# Designing a nanobody against an S4 domain protein

The target was an RNA-binding S4 domain-containing protein from a Rhodobiaceae bacterium, and the binder was a 120-residue nanobody.

Target sequence: MLTTTDALAETISAQRVDLWLWHARFAPTRTRASAFVREGRVRINKVKAKRASALVRIGDVITFASPRDVRVIRVEAISDRRLGAPAAAELYTEVGESIPQHN

Starting nanobody: QVQLQESGGGLVQAGGSLRLSCAASGRNFIIQAMAWFRQTPGKEREFVAAIQWIDNSPLYADSVKGRLTISRGNAKNTVSLQMNVLKPDDTAVYYCAAVAAKGKRLRIYWGQGTQVTVSS

The site included the target's N-terminal helix around Leu8, the following loop from Thr11, Ile58, and a stretch from Glu76 to Tyr92. The nanobody met it with framework residues and all three complementarity-determining regions (CDRs). Nanobody numbering is sequential along the chain.

All structures and outcomes here were computed, and none was measured experimentally. Each variant was built on and compared with the baseline, the best design up to that point.

## A33T

The CDR1 edit A33T was predicted to be tolerated, with no clear change in rank. Ala33 had only grazed the target's Thr11, whereas threonine packed against it and formed a hydrogen bond. A new hydrogen bond may merely replace one made with water, which could explain the lack of benefit. The edit was not kept.

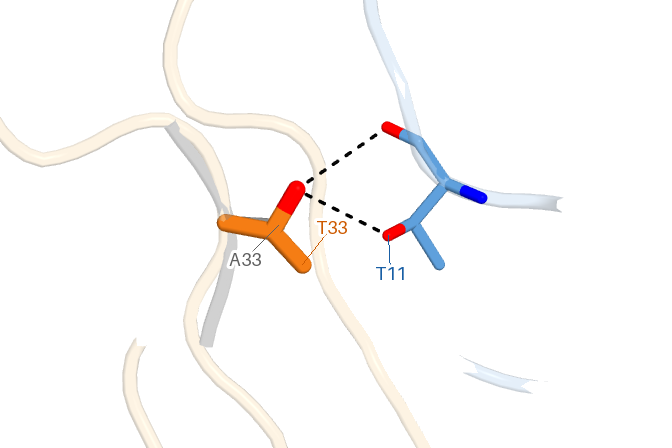
A33T beside target Thr11, with the old side chain in gray, the new one in orange and the target in blue. Each close-up shows one of several predicted models, with close polar atoms joined by dashes; the text goes by what most predictions agree on, which may be fewer bonds.

## V99E

With V99E in CDR3, the design ranked worse. Val99 had rested against the target's Leu8, and the glutamate variant could not be placed with confidence. A charged carboxylate was probably a poor partner for this nonpolar surface, and valine stayed.

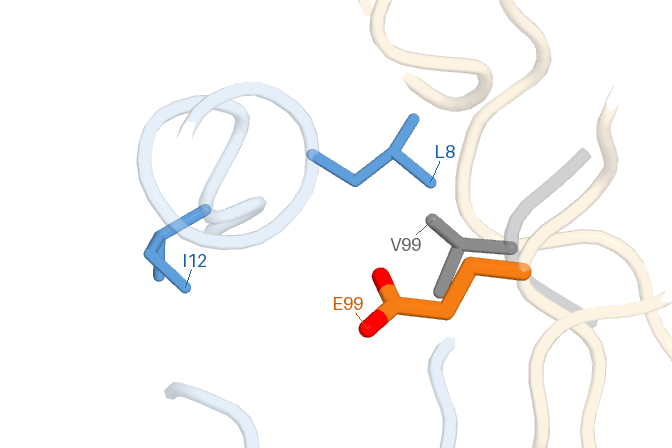
V99E with target Leu8 and Ile12.

## I30R

The CDR1 edit I30R was predicted to be severely damaging. Ile30 had made a hydrophobic contact with the target's Leu91. No reliable binding arrangement emerged with arginine, so it can only be inferred that the long, charged side chain did not suit this spot. Isoleucine was retained.

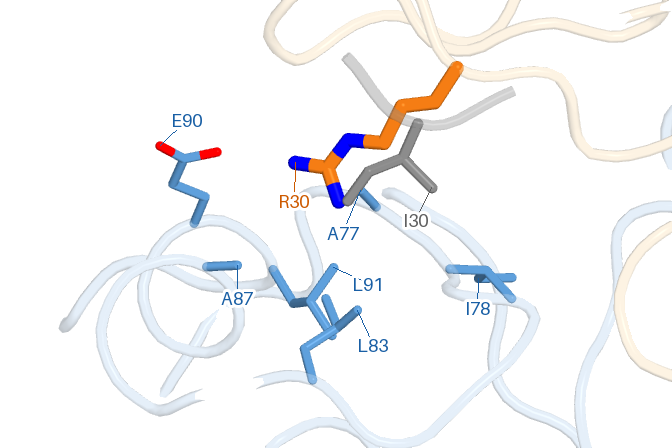
I30R with target Ala77, Ile78, Leu83, Ala87, Glu90 and Leu91.

## A101V

A101V, in CDR3, was predicted to boost binding. Alanine had scarcely reached the target's Glu76 and Ala77, but valine packed against both. Nanobody Lys104 also gained contact with target Glu76 and Tyr92. The extra methyl groups probably filled a small gap, and this variant became the baseline.

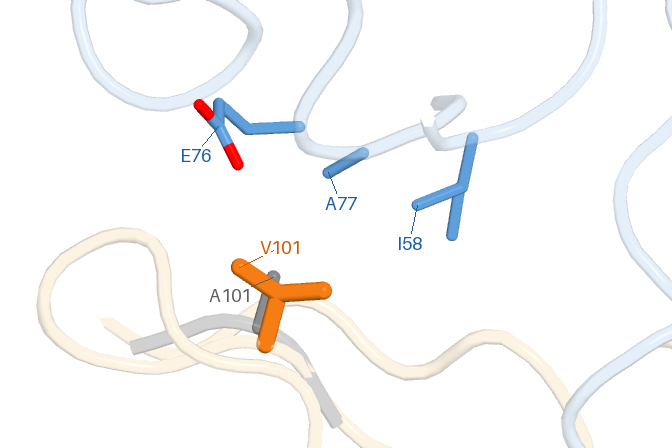
A101V with target Ile58, Glu76 and Ala77.

## L106F

The CDR3 variant L106F ranked worse and was set aside. Both side chains lay against the target's Ile58. Nanobody Gln52 gained a hydrogen bond to target Ser13, but Lys104 lost its packing on target Glu76. The larger ring may have disturbed CDR3 without finding another partner.

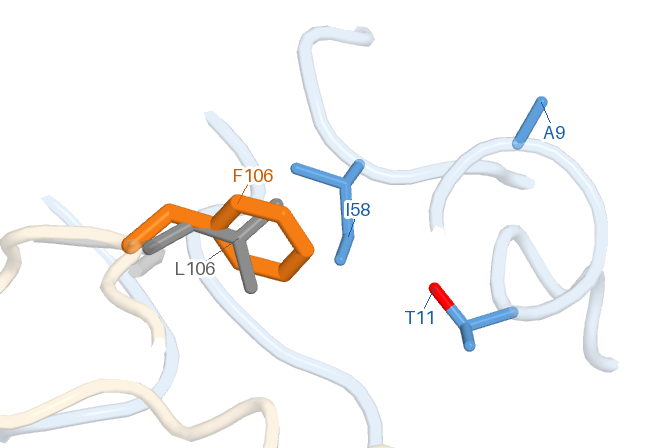
L106F with target Ala9, Thr11 and Ile58.

## A33S, I54L and V101P

Combining A33S in CDR1, I54L in CDR2 and V101P in CDR3 was predicted to diminish binding sharply. Ser33 added a hydrogen bond to target Thr11, and Leu54 extended its contacts from target Ile78 to Ser13, Gln15 and Asp80. Pro101, however, kept only target Ala77, and nanobody Lys104 no longer packed against target Glu76 or Tyr92. Proline may have constrained CDR3 unfavorably, but no single edit could be blamed. None was kept.

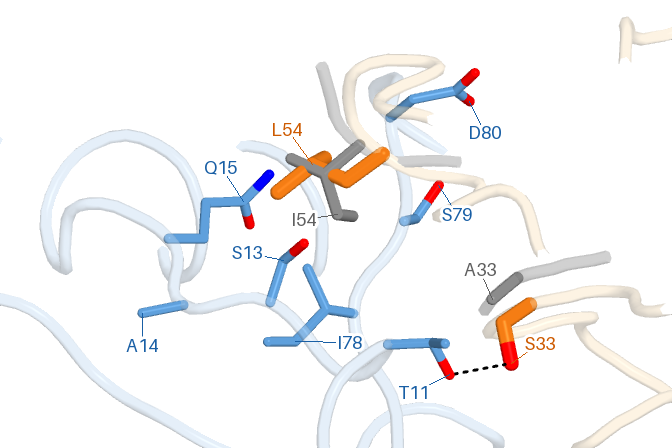
I54L and A33S with target Thr11, Ser13, Ala14, Gln15, Ile78, Ser79 and Asp80.

## V99W

V99W in CDR3 was predicted to be advantageous. Where valine had touched only Leu8, tryptophan covered Thr5, Leu8 and Ala9 of the target helix. In CDR2, Gln52 and Asp55 gained hydrogen bonds to target Thr11 and Ser13, respectively. Together with the glutamate result, this suggested that the helix favored a broad, largely nonpolar partner. Trp99 joined the baseline.

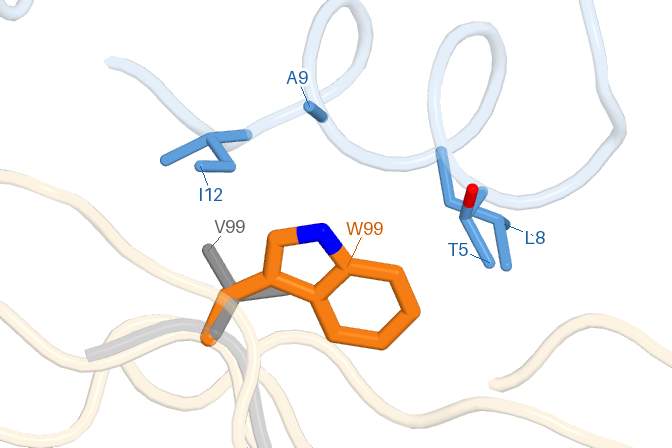
V99W with target Thr5, Leu8, Ala9 and Ile12.

## K104L

Predicted binding was diminished by K104L in CDR3. Lysine had packed against the target's Glu76, Glu90 and Tyr92 and hydrogen-bonded to the backbone of Ala89 and Tyr92. Leucine still touched both glutamates and reached Thr93, but its side chain could neither donate hydrogen bonds nor complement the negative charge. These losses probably explained the result, and lysine remained.

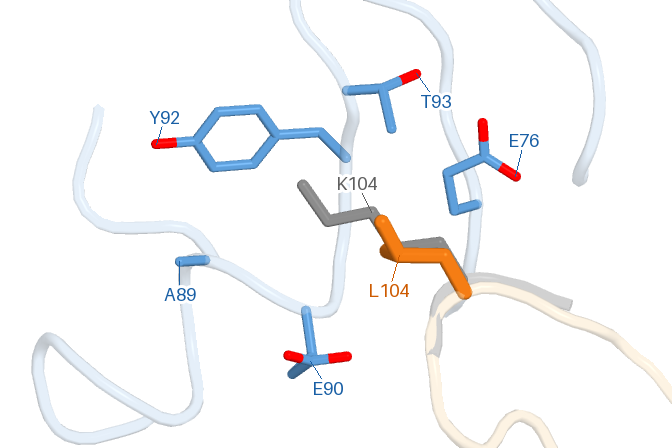
K104L with target Glu76, Ala89, Glu90, Tyr92 and Thr93.

## D55Y

The CDR2 edit D55Y ranked worse and was discarded. Aspartate had hydrogen-bonded to the target's Ser13, while tyrosine packed on Ala14 and bonded to its backbone. Nanobody Gln52, Leu106 and Trp110 lost contacts with target Thr11, Ile12 and Thr5, respectively, suggesting that the bulky ring shifted the wider interface.

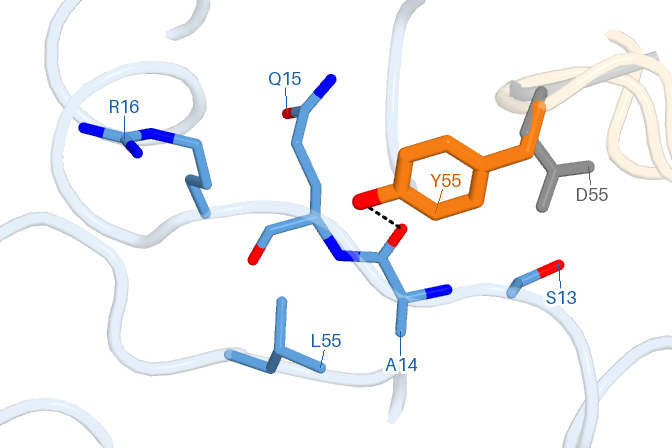
D55Y with target Ser13, Ala14, Gln15, Arg16 and Leu55.

## I30V, I31V and I54A

Together, I30V and I31V in CDR1 and I54A in CDR2 were predicted to be damaging. Val30 kept the contact with target Leu91 and added Ala77 and Ser79, while position 31 still only brushed target Ile78. Ala54 largely gave up isoleucine's packing against target Ser13, Ile78 and Asp80. The individual effects could not be separated, and the baseline stood.

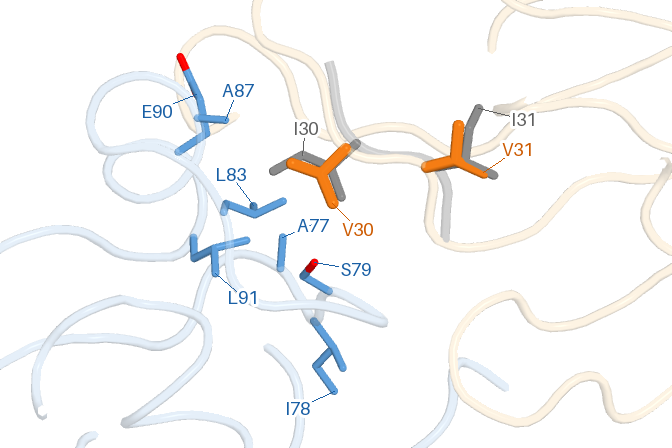
I30V and I31V with target Ala77, Ile78, Ser79, Leu83, Ala87, Glu90 and Leu91.

## I108Q

Introducing I108Q into CDR3 made the design rank worse. Isoleucine had packed against the target's Thr5, whereas glutamine made only glancing contact with Thr4. Nanobody Phe37 also lost target Thr5, and Gln52 lost its hydrogen bonds to target Thr11. The polar amide probably held the helix less well, and it was not adopted.

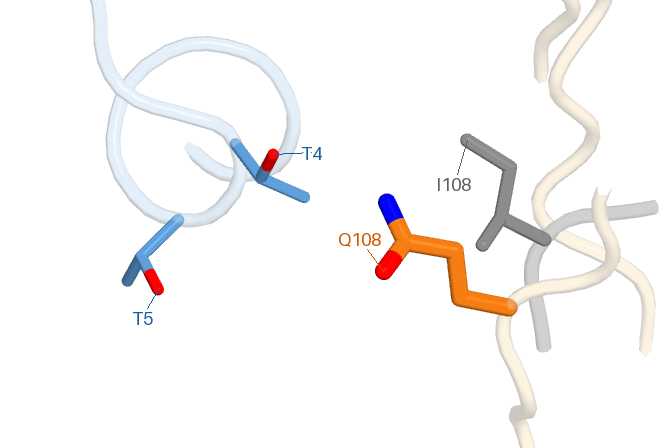
I108Q with target Thr4 and Thr5.

## A50P

A50P, at the start of CDR2, was predicted to diminish binding. Its contact moved from target Leu8 to Thr11. Nanobody Ala33 and Phe47 gained packing, but Phe37 lost target Thr5 and Gln52 lost its hydrogen bonds to target Thr11. Rigid proline may have altered how the helix sat, so alanine was kept.

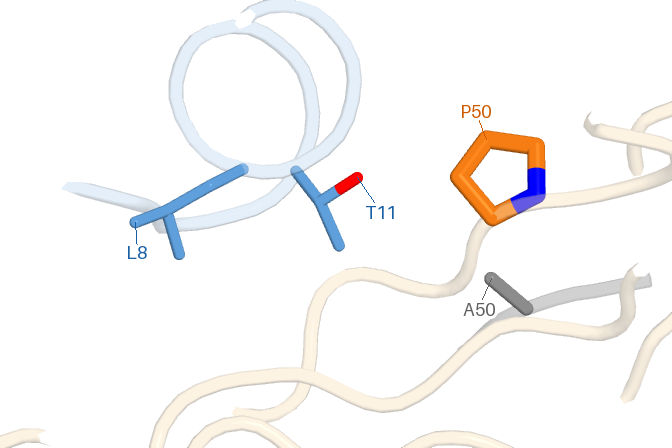
A50P with target Leu8 and Thr11.

## I54S

The CDR2 variant I54S ranked better and became the baseline. Serine exchanged isoleucine's packing on target Ser13, Ile78 and Asp80 for a hydrogen bond to the backbone of Ala14. Nanobody Gln52 switched from the backbone of target Thr11 to that of Ala14. Nanobody Ala33 and Trp99 gained contact with target Ile12, although Gln32 lost it. Alanine had also shed packing here, in a combination that ranked worse, so the hydroxyl may have mattered as well as size.

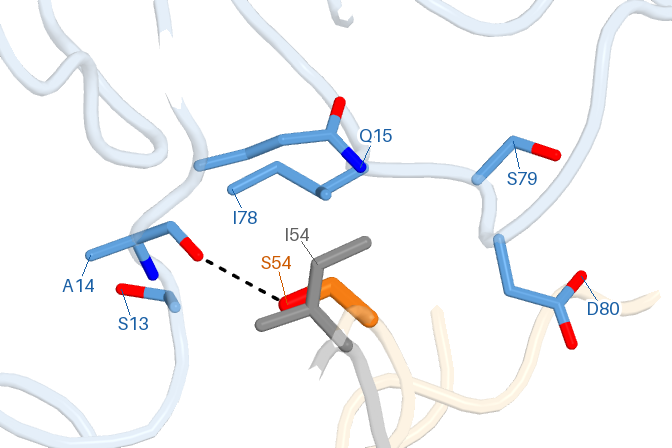
I54S with target Ser13, Ala14, Gln15, Ile78, Ser79 and Asp80.

## I108F

On its own, I108F in CDR3 was predicted to be damaging, and the baseline was unchanged. Phenylalanine packed against the target's Thr5 just as isoleucine had, so the contacts did not explain the result.

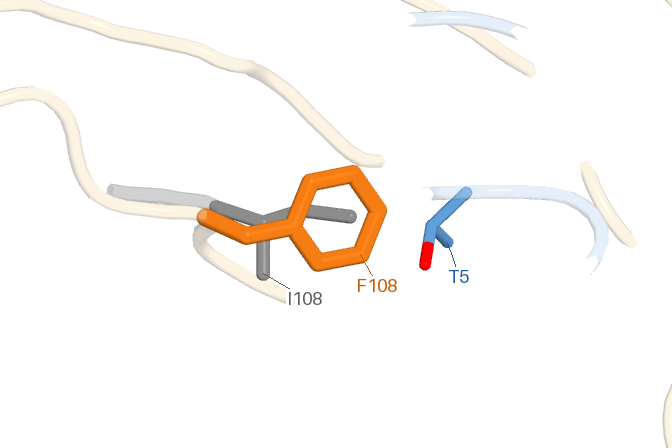
I108F with target Thr5.

## A33L, Q52N and I108F

A variant carrying A33L in CDR1, Q52N in CDR2 and I108F in CDR3 was predicted to boost binding. Leu33 added target Leu8 to alanine's contact with Ile12. The shorter Asn52 traded glutamine's bond to the target's Ala14 backbone for hydrogen bonds to the Thr11 backbone and to both the backbone and side chain of Ser13. Phe108 stayed on target Thr5. Nanobody Asp55 regained its bond to target Ser13, while Ser54 lost its bond to Ala14.

Because I108F alone had ranked worse, the gain probably came from one or both of the other edits, or from their interplay with it. All three entered the baseline.

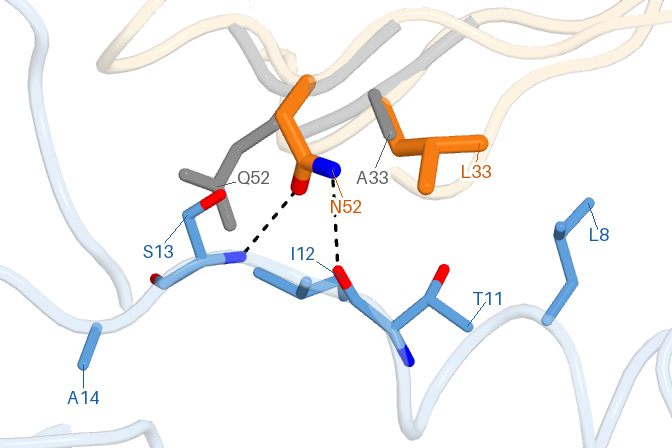
Q52N and A33L with target Leu8, Thr11, Ile12, Ser13 and Ala14.

## G103Q

G103Q in CDR3 was predicted to be tolerated, ranking level with the baseline. Both glycine and glutamine made only marginal contact with the target's Glu90, so the added side chain apparently contributed little. Glycine was retained.

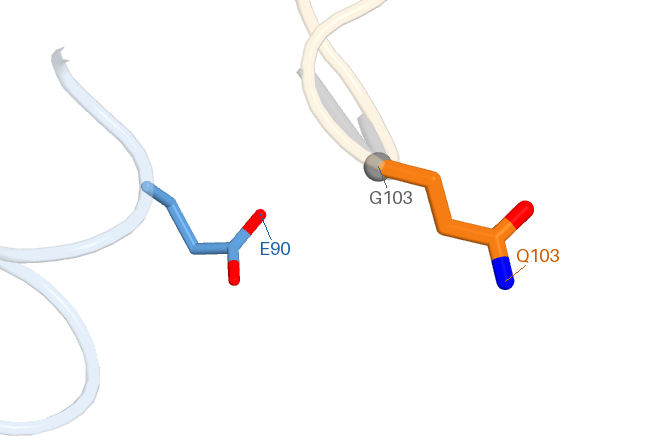
G103Q with target Glu90.

## The final design

The best design carried A33L, Q52N, I54S, V99W, A101V and I108F. It ranked far better than the starting nanobody, and its interface was predicted with confidence.

Final nanobody: QVQLQESGGGLVQAGGSLRLSCAASGRNFIIQLMAWFRQTPGKEREFVAAINWSDNSPLYADSVKGRLTISRGNAKNTVSLQMNVLKPDDTAVYYCAAWAVKGKRLRFYWGQGTQVTVSS

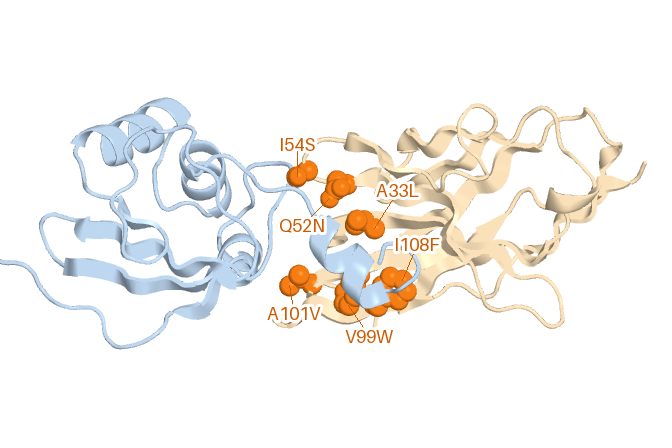
The final complex, with the target in pale blue, the nanobody in pale orange and side chains that differ from the start as orange spheres.

## What the predictions favored

The predictions favored hydrophobic cover for the target's Thr5, Leu8, Ala9 and Ile12. Nanobody Trp99 spanned this surface, supported by Leu33, Phe37, Phe47 and Phe108, although Phe108 had ranked worse than isoleucine when introduced alone. Nanobody Leu106 and Gln32 covered target Ile12 and Ile58, and the compact Val101 suited target Ala77.

Around the target's Thr11 and Ser13, the predictions favored short polar side chains. Nanobody Asn52, Asp55 and Ser57 supplied the hydrogen bonds, and serine outranked isoleucine at position 54. Among target Glu76, Glu90 and Tyr92, the preferred residue was Lys104, with its positive charge and its ability to bond to the target backbone. Framework Arg72 kept an untested salt bridge with target Asp80.

The predictions argued against charge at nanobody positions 30 and 99, glutamine at 108, leucine at 104, aromatic rings at 55 and 106, and proline at 50. Extra contacts did not ensure a better rank, and edits that looked reasonable locally often ranked worse when contacts elsewhere were lost.